# Design review: an antibody Fv against a BrnT family toxin

The target was a BrnT family toxin from Alphaproteobacteria, possibly a single domain of the protein.

Target sequence: MAFGDRIFEDDDHLLIPSIREVDGEERFKVVGIVEEKLFTGVFVWRGDLPRFISVRRSNKGEERTYRTAG

Starting heavy and light chains: VH: DVQLQESGPSLVKPSQTLSLTCSVTGDSISYPVWSWIRKFPGNRLEYMGYVFYSGSAYYNPSLKSRISITRDTSKNQYYLDLNSVTTEDTATYYCANWSLDYWGQGTLVTVSA VL: DIVLTQSPATLSVTPGNSVSLSCRASQSRRINLHWYQQKSHESPRLLIKYRRRRASGIPSRFRGRGRGTRFRLSINSVETEDFGMYFCQQTRGRRMTFGGGTKLEIK

Predicted starting complex, target first:
């Protein structure tokens, strides 16, 4: 299992659409906890599967969104 | 903060193409993806698909051969075309953003001979 | 596709009492689950996003929870403006589906 796929295992993960301006291809971000740290995976869909372009620690905006109280 | 308004015909004959427009006003730049949803008689909701403002679209597989979702970013408008309609396509049609927290008021389209 | 089954179909309640609405998914992996209210002659209104997060302006009497395939919307001390239809909705990949709805009506 690629590291990015582990982000989807967080029951609280977020799925956020994004735009890549270079070629206009739709992209998505998945935000979730892996090993007690918050990560963001940037990916495109290939069929029903994510193909990750990058996986990084989440930025402050993404952390704020993830931590919004319910 | 955005507002959405659906427009188009309220009556369409079987076998024709249903064509609707979603006009978006306000801060639309913050929302890269726009959706179409319909509600059938009997309160069943169906997600139809979306389009990115860049033009990339995704369609519900159940509609894939009949549906087209497009946009004109200069007019801030998003379009639904549903081909070869039948009476089973009678529904209230809504546009909304990706997260479905901003919805248009909906427009009832009746498919009848 | 993921099937969402809502129960009960209709729930009758006296204002002031609390209720819990059920939504069951046919599978649990990689889904996001959301809740909407739709009153007569209105568009759907987002109540709860991502299982448990209240949308902006939603009163605290609305609470979402769940894990796996089982999700619930709680409404503590139902108010007269709460009557209407409630839908759960899931996203998995690019596919979105809605539950069949629960009608909340005055007893």
């Amino acid at each position: 299992m690629a590291f990015g796929d582990r982000i989807f295992e967080d029951d609280d993960h977020l799925l956020i659409p994004s735009i890549r301006e270079v070629d206009g291809e739709e992209r998505f971000k998945v935000v979730g906890i892996v090993e007690e740290k918050l990560f963001t995976g940037v990916f495109v869909w290939r069929g029903d599967l994510p193909r990750f372009i990058s996986v990084r620690r989440s930025n402050k905006g993404e952390e704020r969104t993830y931590r919004t109280a319910g | 903060d955005v507002q959405l308004q659906e427009s188009g015909p309220s009556l369409v004959k079987p076998s024709q193409t249903l064509s609707l427009t979603c006009s978006v006003t306000g801060d639309s730049i913050s929302y890269p993806v726009w959706s179409w949803i319909r509600k059938f008689p009997g309160n069943r909701l169906e997600y139809m698909g979306y389009v990115f403002y860049s033009g990339s679209a995704y369609y519900n597989p159940s509609l894939k051969s009949r549906i087209s979702i497009t946009r004109d970013t200069s007019k801030n408008q998003y379009y639904l075309d549903l081909n070869s309609v039948t009476t089973e396509d009678t529904a209230t049609y809504y546009c909304a953003n990706w997260s479905l927290d901003y919805w248009g008021q909906g427009t009832l389209v009746t498919v009848s001979a | 596709d993921i099937v969402l089954t809502q129960s009960p179909a209709t729930l009758s309640v006296t204002p002031g009492n609390s209720v819990s609405l059920s939504c069951r998914a046919s599978q649990s992996r990689r889904i996001n689950l959301h809740w909407y209210q739709q009153k007569s002659h209105e568009s759907p209104r987002l109540l709860i996003k991502y299982r448990r997060r209240r949308a902006s302006g939603i009163p605290s009497r609305f609470r979402g929870r769940g894990r796996g395939t089982r999700f619930r919307l709680s409404i503590n001390s139902v108010e007269t403006e709460d009557f209407g239809m409630y839908f759960c909705q899931q996203t998995r990949g690019r596919r979105m589906t809605f539950g069949g709805g629960t009608k909340l009506e005055i007893k």

Residues are numbered sequentially along each chain, not by an antibody scheme. The target's site combined a largely hydrophobic strand surface (L14, L15, P17, F28, W45), acidic loops (D11, D12, E26, D48) and helical residues such as F8. Every structure and every effect on binding reported here came from computation, not experiment. Each design was made from, and compared with, the best so far, called the parent sequence.

## 1. Light-chain Y50L

Scored light-chain Y50L. Predicted verdict: loss. In CDR-L2, the tyrosine had rested on target L14 and hydrogen-bonded to the L15 backbone. Leucine only grazed target D12, H13, L14 and A69, suggesting that hydrophobicity could not replace the ring's reach and hydroxyl. The edit was dropped.

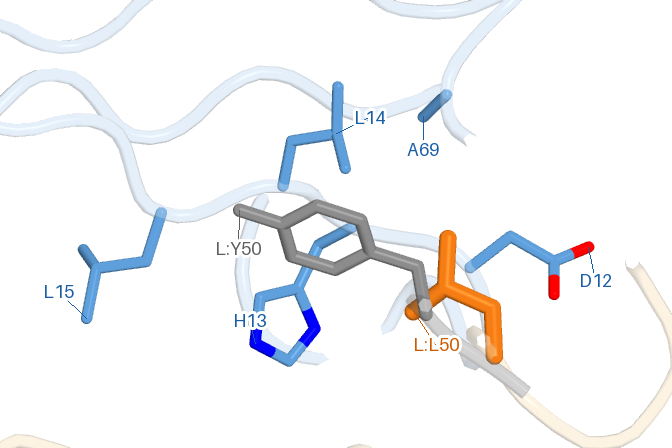
Light-chain Y50L, with the old side chain in gray, the new in orange, and target D12, H13, L14, L15 and A69 in blue. The close-ups each come from a single predicted structure, whose polar contacts are dashed; the text follows the consensus of the predictions, so the two can differ.

## 2. Light-chain R29Y and R30S

With light-chain R29Y and R30S, both in CDR-L1, predicted binding went down. Position 29 had no persistent target contact either way. At position 30, serine traded arginine's salt bridge to target D5 and packing on F8 for a hydrogen bond to the F8 backbone. That trade was the likelier cause, though the edits were not separated. Neither was kept.

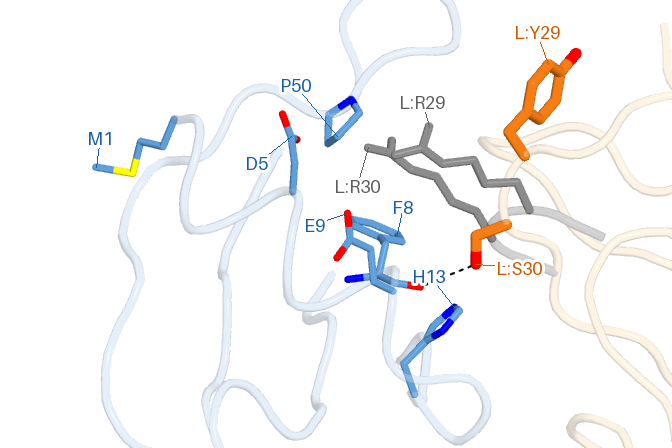
Light-chain R29Y and R30S with target D5, F8, E9 and H13.

## 3. Heavy-chain S56D

Applied to this binder, heavy-chain S56D was predicted to be neutral for binding. The CDR-H2 serine had skimmed target G24 and E26. Aspartate hydrogen-bonded to the E26 backbone, but light-chain R95 lost its salt bridge to target D48, perhaps offsetting the new bond. The parent sequence stood.

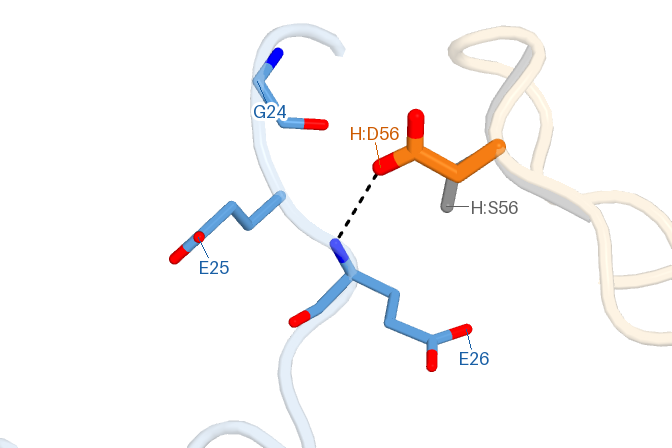
Heavy-chain S56D beside target G24, E25 and E26.

## 4. Light-chain R51V

The computed binding outcome for light-chain R51V, against the parent sequence, was a large loss. This CDR-L2 arginine had formed a salt bridge with target D12, lain against D11 and hydrogen-bonded to its backbone. Valine kept no stable contact, probably lacking both the length and the charge for this acidic loop. It was discarded.

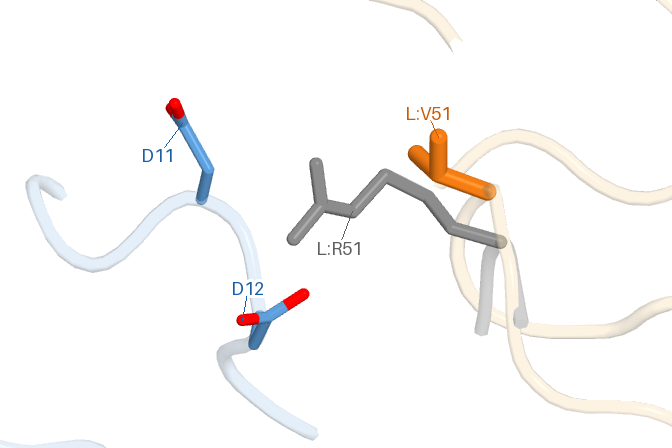
Light-chain R51V with target D11 and D12.

## 5. Light-chain R30G

Scored light-chain R30G. Predicted verdict: loss. Without arginine's hold on target D5 and F8, position 30 merely brushed D11, and the pose shifted. Heavy-chain Y50 and S56 gained contacts, while light-chain N32, Y50 and R51 lost hydrogen bonds. The arginine seemed to steady this side of the interface, and it stayed.

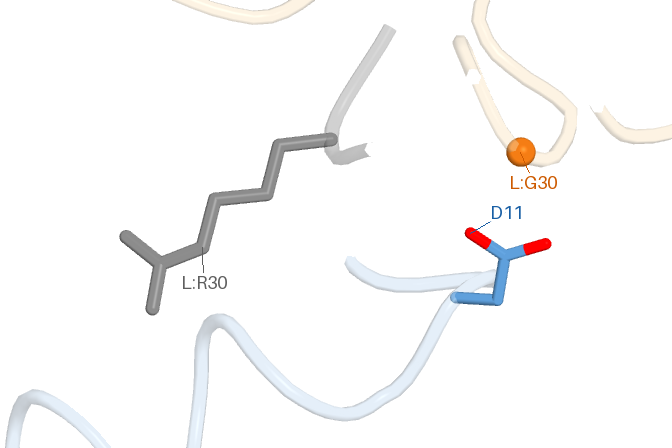
Light-chain R30G near target D11, with the old binder overlaid on the new pose.

## 6. Light-chain R51T

With light-chain R51T, modelled binding went down. Threonine made only glancing contact with target D11, giving up the backbone hydrogen bond and the D12 salt bridge. Its hydroxyl may explain why it cost less than valine, but neither short, uncharged residue replaced arginine, which was retained.

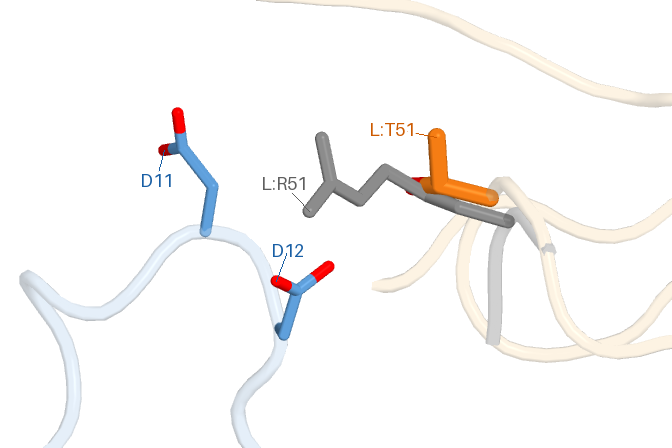
Light-chain R51T with target D11 and D12.

## 7. Heavy-chain Y50R

Heavy-chain Y50R was predicted to be detrimental to binding. In CDR-H2, tyrosine's hydrogen bond and packing with target E26 became a salt bridge. Light-chain R92 and G93 gained contacts, but heavy-chain F52 left target F28 and light-chain R95 lost target D48. Matching the charge apparently did not repay the lost packing, and the edit was dropped.

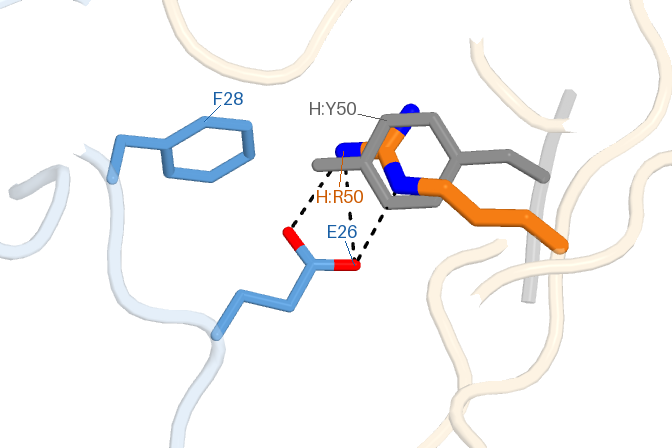
Heavy-chain Y50R with target E26 and F28.

## 8. Heavy-chain P32V

For heavy-chain P32V, the expected binding outcome was a loss. Proline and valine both sat against target I19, so the contacts did not explain the result. Proline may have helped by restraining the CDR-H1 backbone, and it remained in place.

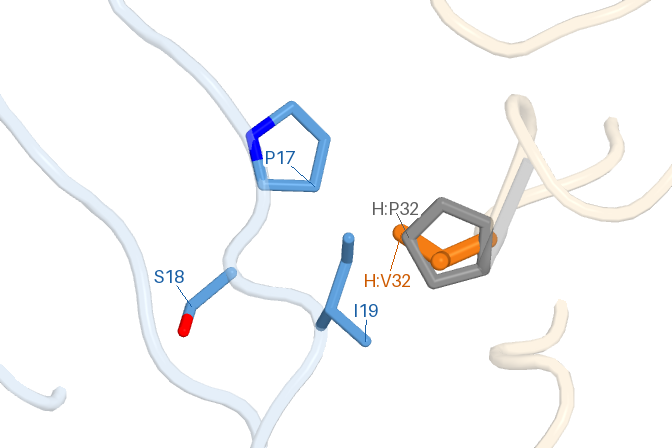
Heavy-chain P32V beside target P17, S18 and I19.

## 9. Light-chain G93Y

Scored light-chain G93Y. Predicted verdict: gain. The CDR-L3 glycine had hardly reached target L15 and W45, whereas tyrosine nestled against F8, W45, L49 and P50. Heavy-chain P32 and S54 also gained contacts. Covering this hydrophobic patch apparently outweighed the loss of light-chain R30's bridge to target D5 and light-chain R51's contacts with target D11. This design became the parent sequence.

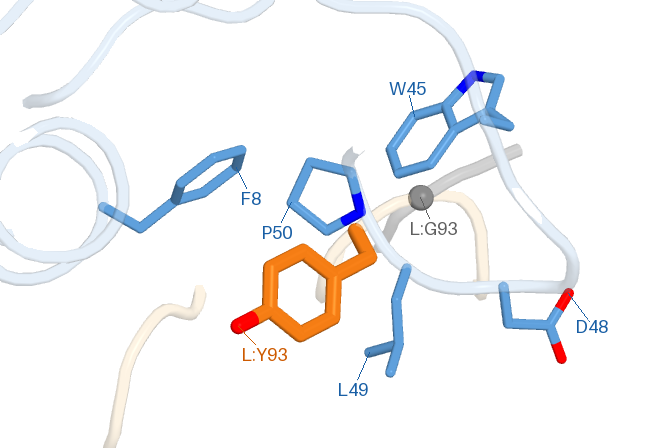
Light-chain G93Y among target F8, W45, D48, L49 and P50.

## 10. Heavy-chain W98I and light-chain R30Q

With heavy-chain W98I and light-chain R30Q, predicted binding fell sharply. The CDR-H3 tryptophan had covered target L15, P17 and F28 and hydrogen-bonded to the L15 backbone. The arginine had lain against target F8 and E9, forming a salt bridge with E9. The variant could not be placed reliably on the target, so its contacts were unknown. Losing the indole, the charge or both could have been responsible. Neither edit was kept.

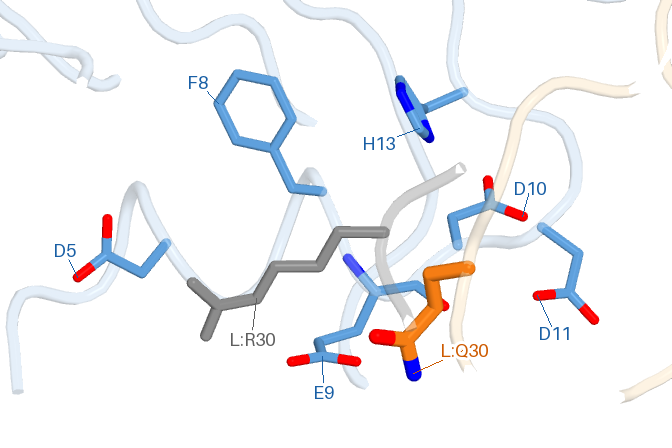
Light-chain R30Q near target D5, F8, E9 and H13, with the variant overlaid on the earlier design's pose.

## 11. Light-chain R52H

Light-chain R52H was predicted to be neutral for binding. In CDR-L2, a salt bridge to target D12 became a hydrogen bond, and light-chain R51 regained its packing on target D11. A full positive charge seemed unnecessary here, perhaps because the neighbouring arginine already paired with D12. The parent sequence was unchanged.

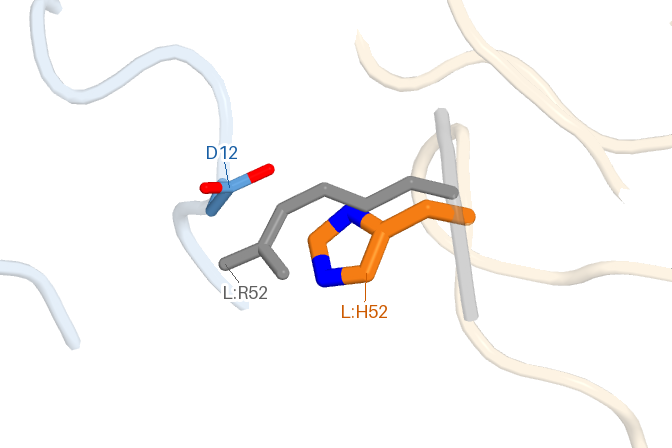
Light-chain R52H with target D12.

## 12. Light-chain Y50D and R51Q

The modelled binding outcome for light-chain Y50D with R51Q was a large loss. Aspartate kept tyrosine's contact with target L14 but not H13. Glutamine hydrogen-bonded to the target D11 backbone instead of forming the D12 salt bridge. Heavy-chain F52, Y53 and S54 also lost contacts. Making CDR-L2 more negative beside an acidic loop probably hurt, though each edit's share was unresolved. Both were dropped.

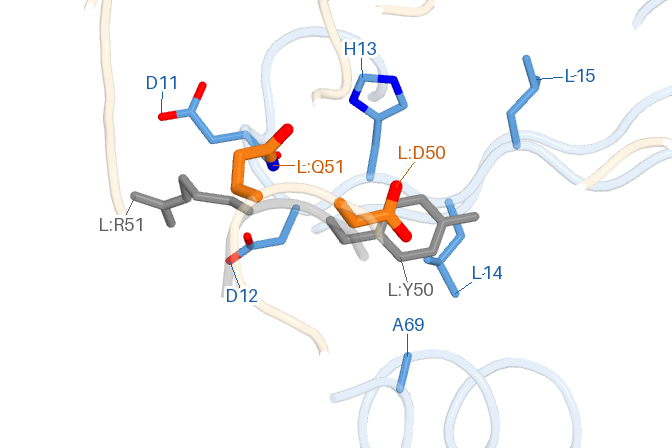
Light-chain Y50D and R51Q with target D11, D12, H13 and L14.

## 13. Heavy-chain F52R

Scored heavy-chain F52R. Predicted verdict: large loss. The CDR-H2 phenylalanine had packed against target P17, I19, E26 and F28. Arginine found no lasting partner, even in E26, and heavy-chain Y53 and S54 lost contacts with target I19 and E26. A flexible, charged side chain seemed a poor substitute for a ring here, and it was not adopted.

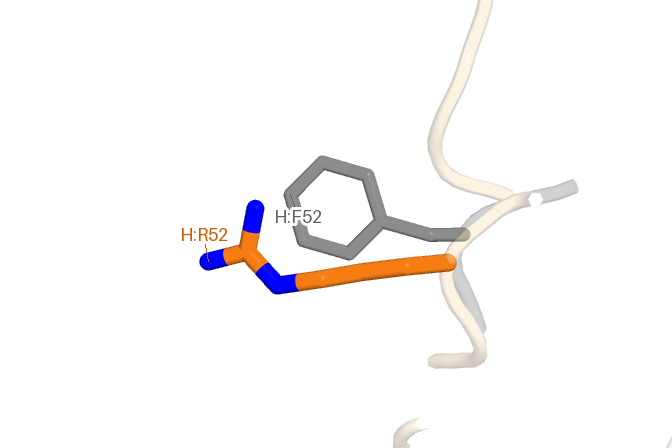
Heavy-chain F52R, with the old binder overlaid on the new pose and no target residue close enough to draw.

## 14. Heavy-chain D101E

With heavy-chain D101E, computed binding stayed put. Neither acid engaged the target consistently from this CDR-H3 position, so a longer side chain of the same charge presumably had little to alter. The parent sequence stood.

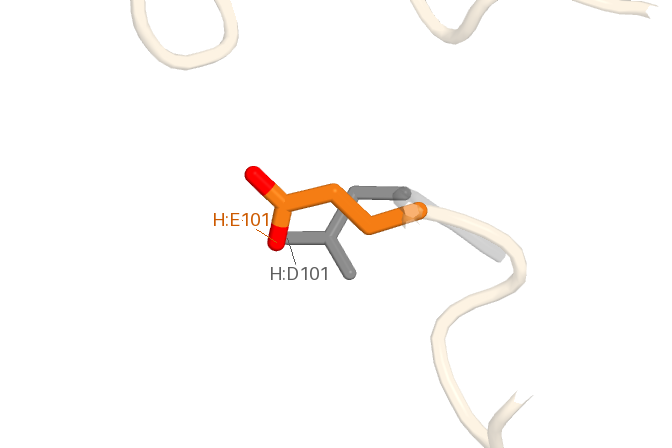
Heavy-chain D101E, with no target residue close enough to draw.

## 15. Heavy-chain S99Y

Applied to this binder, heavy-chain S99Y was predicted to be beneficial. The CDR-H3 serine had no regular target contact, and tyrosine only skirted target L15, I16 and P17. Light-chain K49 gained a hydrogen bond to the target A69 backbone and light-chain R51 settled on target D11, while light-chain Y50 and R53 lost contacts with target H13 and Y66. These changes did not clearly explain the gain, which may have been indirect. The edit joined G93Y in the parent sequence.

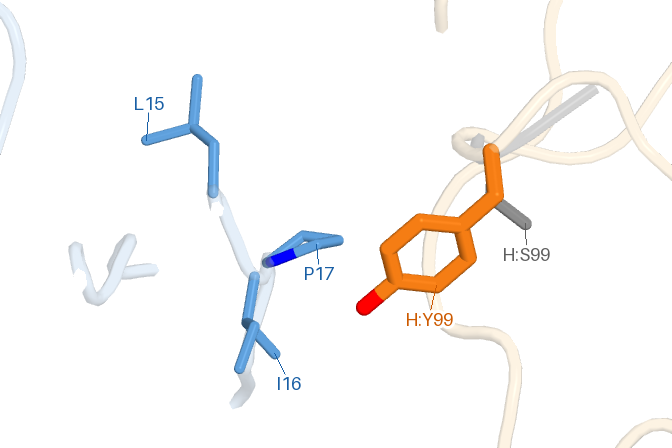
Heavy-chain S99Y beside target L15, I16 and P17.

## 16. Light-chain R52E

The predicted binding outcome for light-chain R52E was a wash. Glutamate gave up the salt bridge to target D12 and formed nothing durable in its place. Taken with R52H, this suggested that the bridge contributed little. The edit was not carried forward.

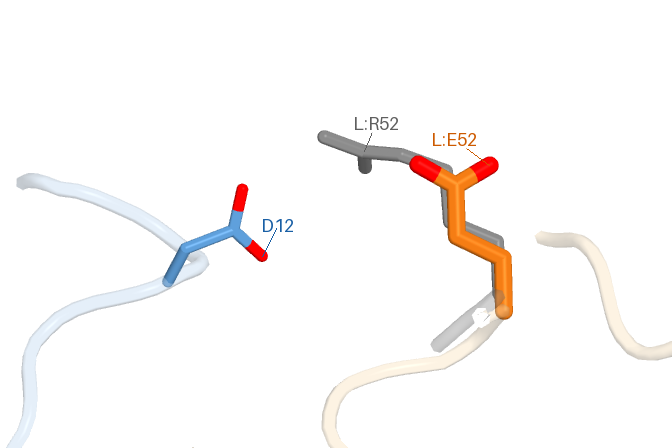
Light-chain R52E with target D12.

## 17. Heavy-chain F52Y and light-chain N32T

Scored heavy-chain F52Y with light-chain N32T. Predicted verdict: gain. Tyrosine left phenylalanine's contacts with target P17, I19 and F28, packing instead on S18, E25 and E26 and hydrogen-bonding to the S18 backbone. In CDR-L1, threonine stayed against target H13 without asparagine's hydrogen bonds. Heavy-chain Y50 and Y53 gained hydrogen bonds to target E26 and the R20 backbone, while heavy-chain S54 and S56 lost contacts with E26. A ring with a hydroxyl plausibly suited this polar loop, but neither edit could be credited alone. Both entered the parent sequence.

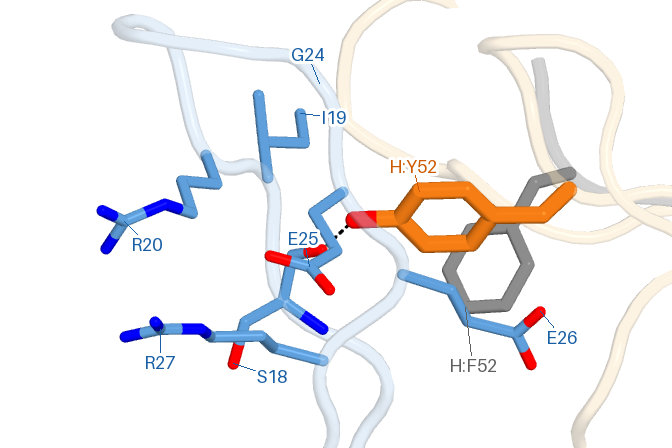
Heavy-chain F52Y with target S18, I19, R20, E25 and E26.

## 18. Light-chain R53S

With light-chain R53S, predicted binding dropped steeply. The CDR-L2 arginine had hydrogen-bonded to the target R67 backbone and rested on A69. Serine scarcely met target T65 and A69, and the binder took a different pose. Arginine's reach probably tethered the target's C-terminal end, and it was retained.

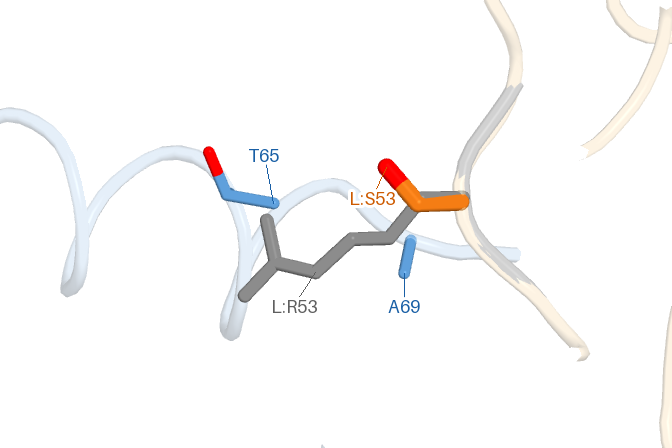
Light-chain R53S near target T65 and A69, with the old binder overlaid on the new pose.

## The resulting design

Design 17 was the best overall, carrying heavy-chain F52Y and S99Y with light-chain N32T and G93Y. Its predicted binding was far better than the start's, and its interface was modelled with confidence.

Final sequences: VH: DVQLQESGPSLVKPSQTLSLTCSVTGDSISYPVWSWIRKFPGNRLEYMGYVYYSGSAYYNPSLKSRISITRDTSKNQYYLDLNSVTTEDTATYYCANWYLDYWGQGTLVTVSA VL: DIVLTQSPATLSVTPGNSVSLSCRASQSRRITLHWYQQKSHESPRLLIKYRRRRASGIPSRFRGRGRGTRFRLSINSVETEDFGMYFCQQTRYRRMTFGGGTKLEIK

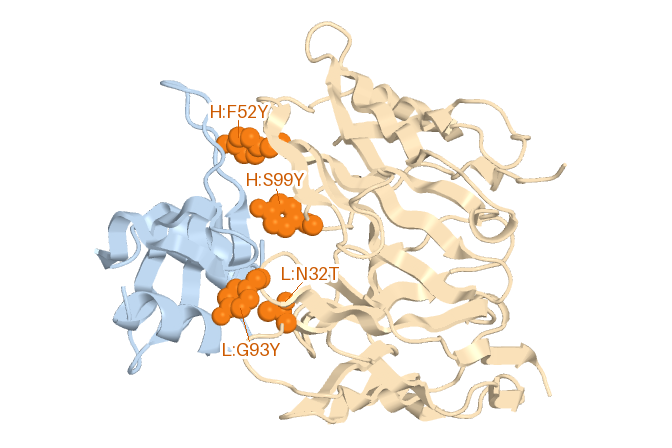
The final complex, with the target in pale blue, the binder in pale orange and side chains that differ from the start as orange spheres.

## What this target wants from a binder

The predictions favored aromatic side chains across the site: tyrosine at light-chain 93 on target F8, W45, L49 and P50, at light-chain 50 on target L14, and at heavy-chain 50 on target E26. Heavy-chain 52 suited a ring, and tyrosine helped at heavy-chain 99 despite little direct contact. Heavy-chain W98 covered target L15, P17 and F28, though it was never edited alone.

They also favored arginine at light-chain 30 for target F8 and nearby acids, at 51 for target D11 and D12, and at 53 for the target's C-terminal backbone, along with proline at heavy-chain 32. Light-chain R94 and R95 paired with target acids but went untested. Light-chain 52 and heavy-chain 56 and 101 tolerated the edits tried.

The changes to avoid, by these predictions, were shortening the arginines at light-chain 30, 51 and 53, removing the ring at light-chain 50, and replacing the rings at heavy-chain 50 or 52 with arginine, even beside an acidic residue.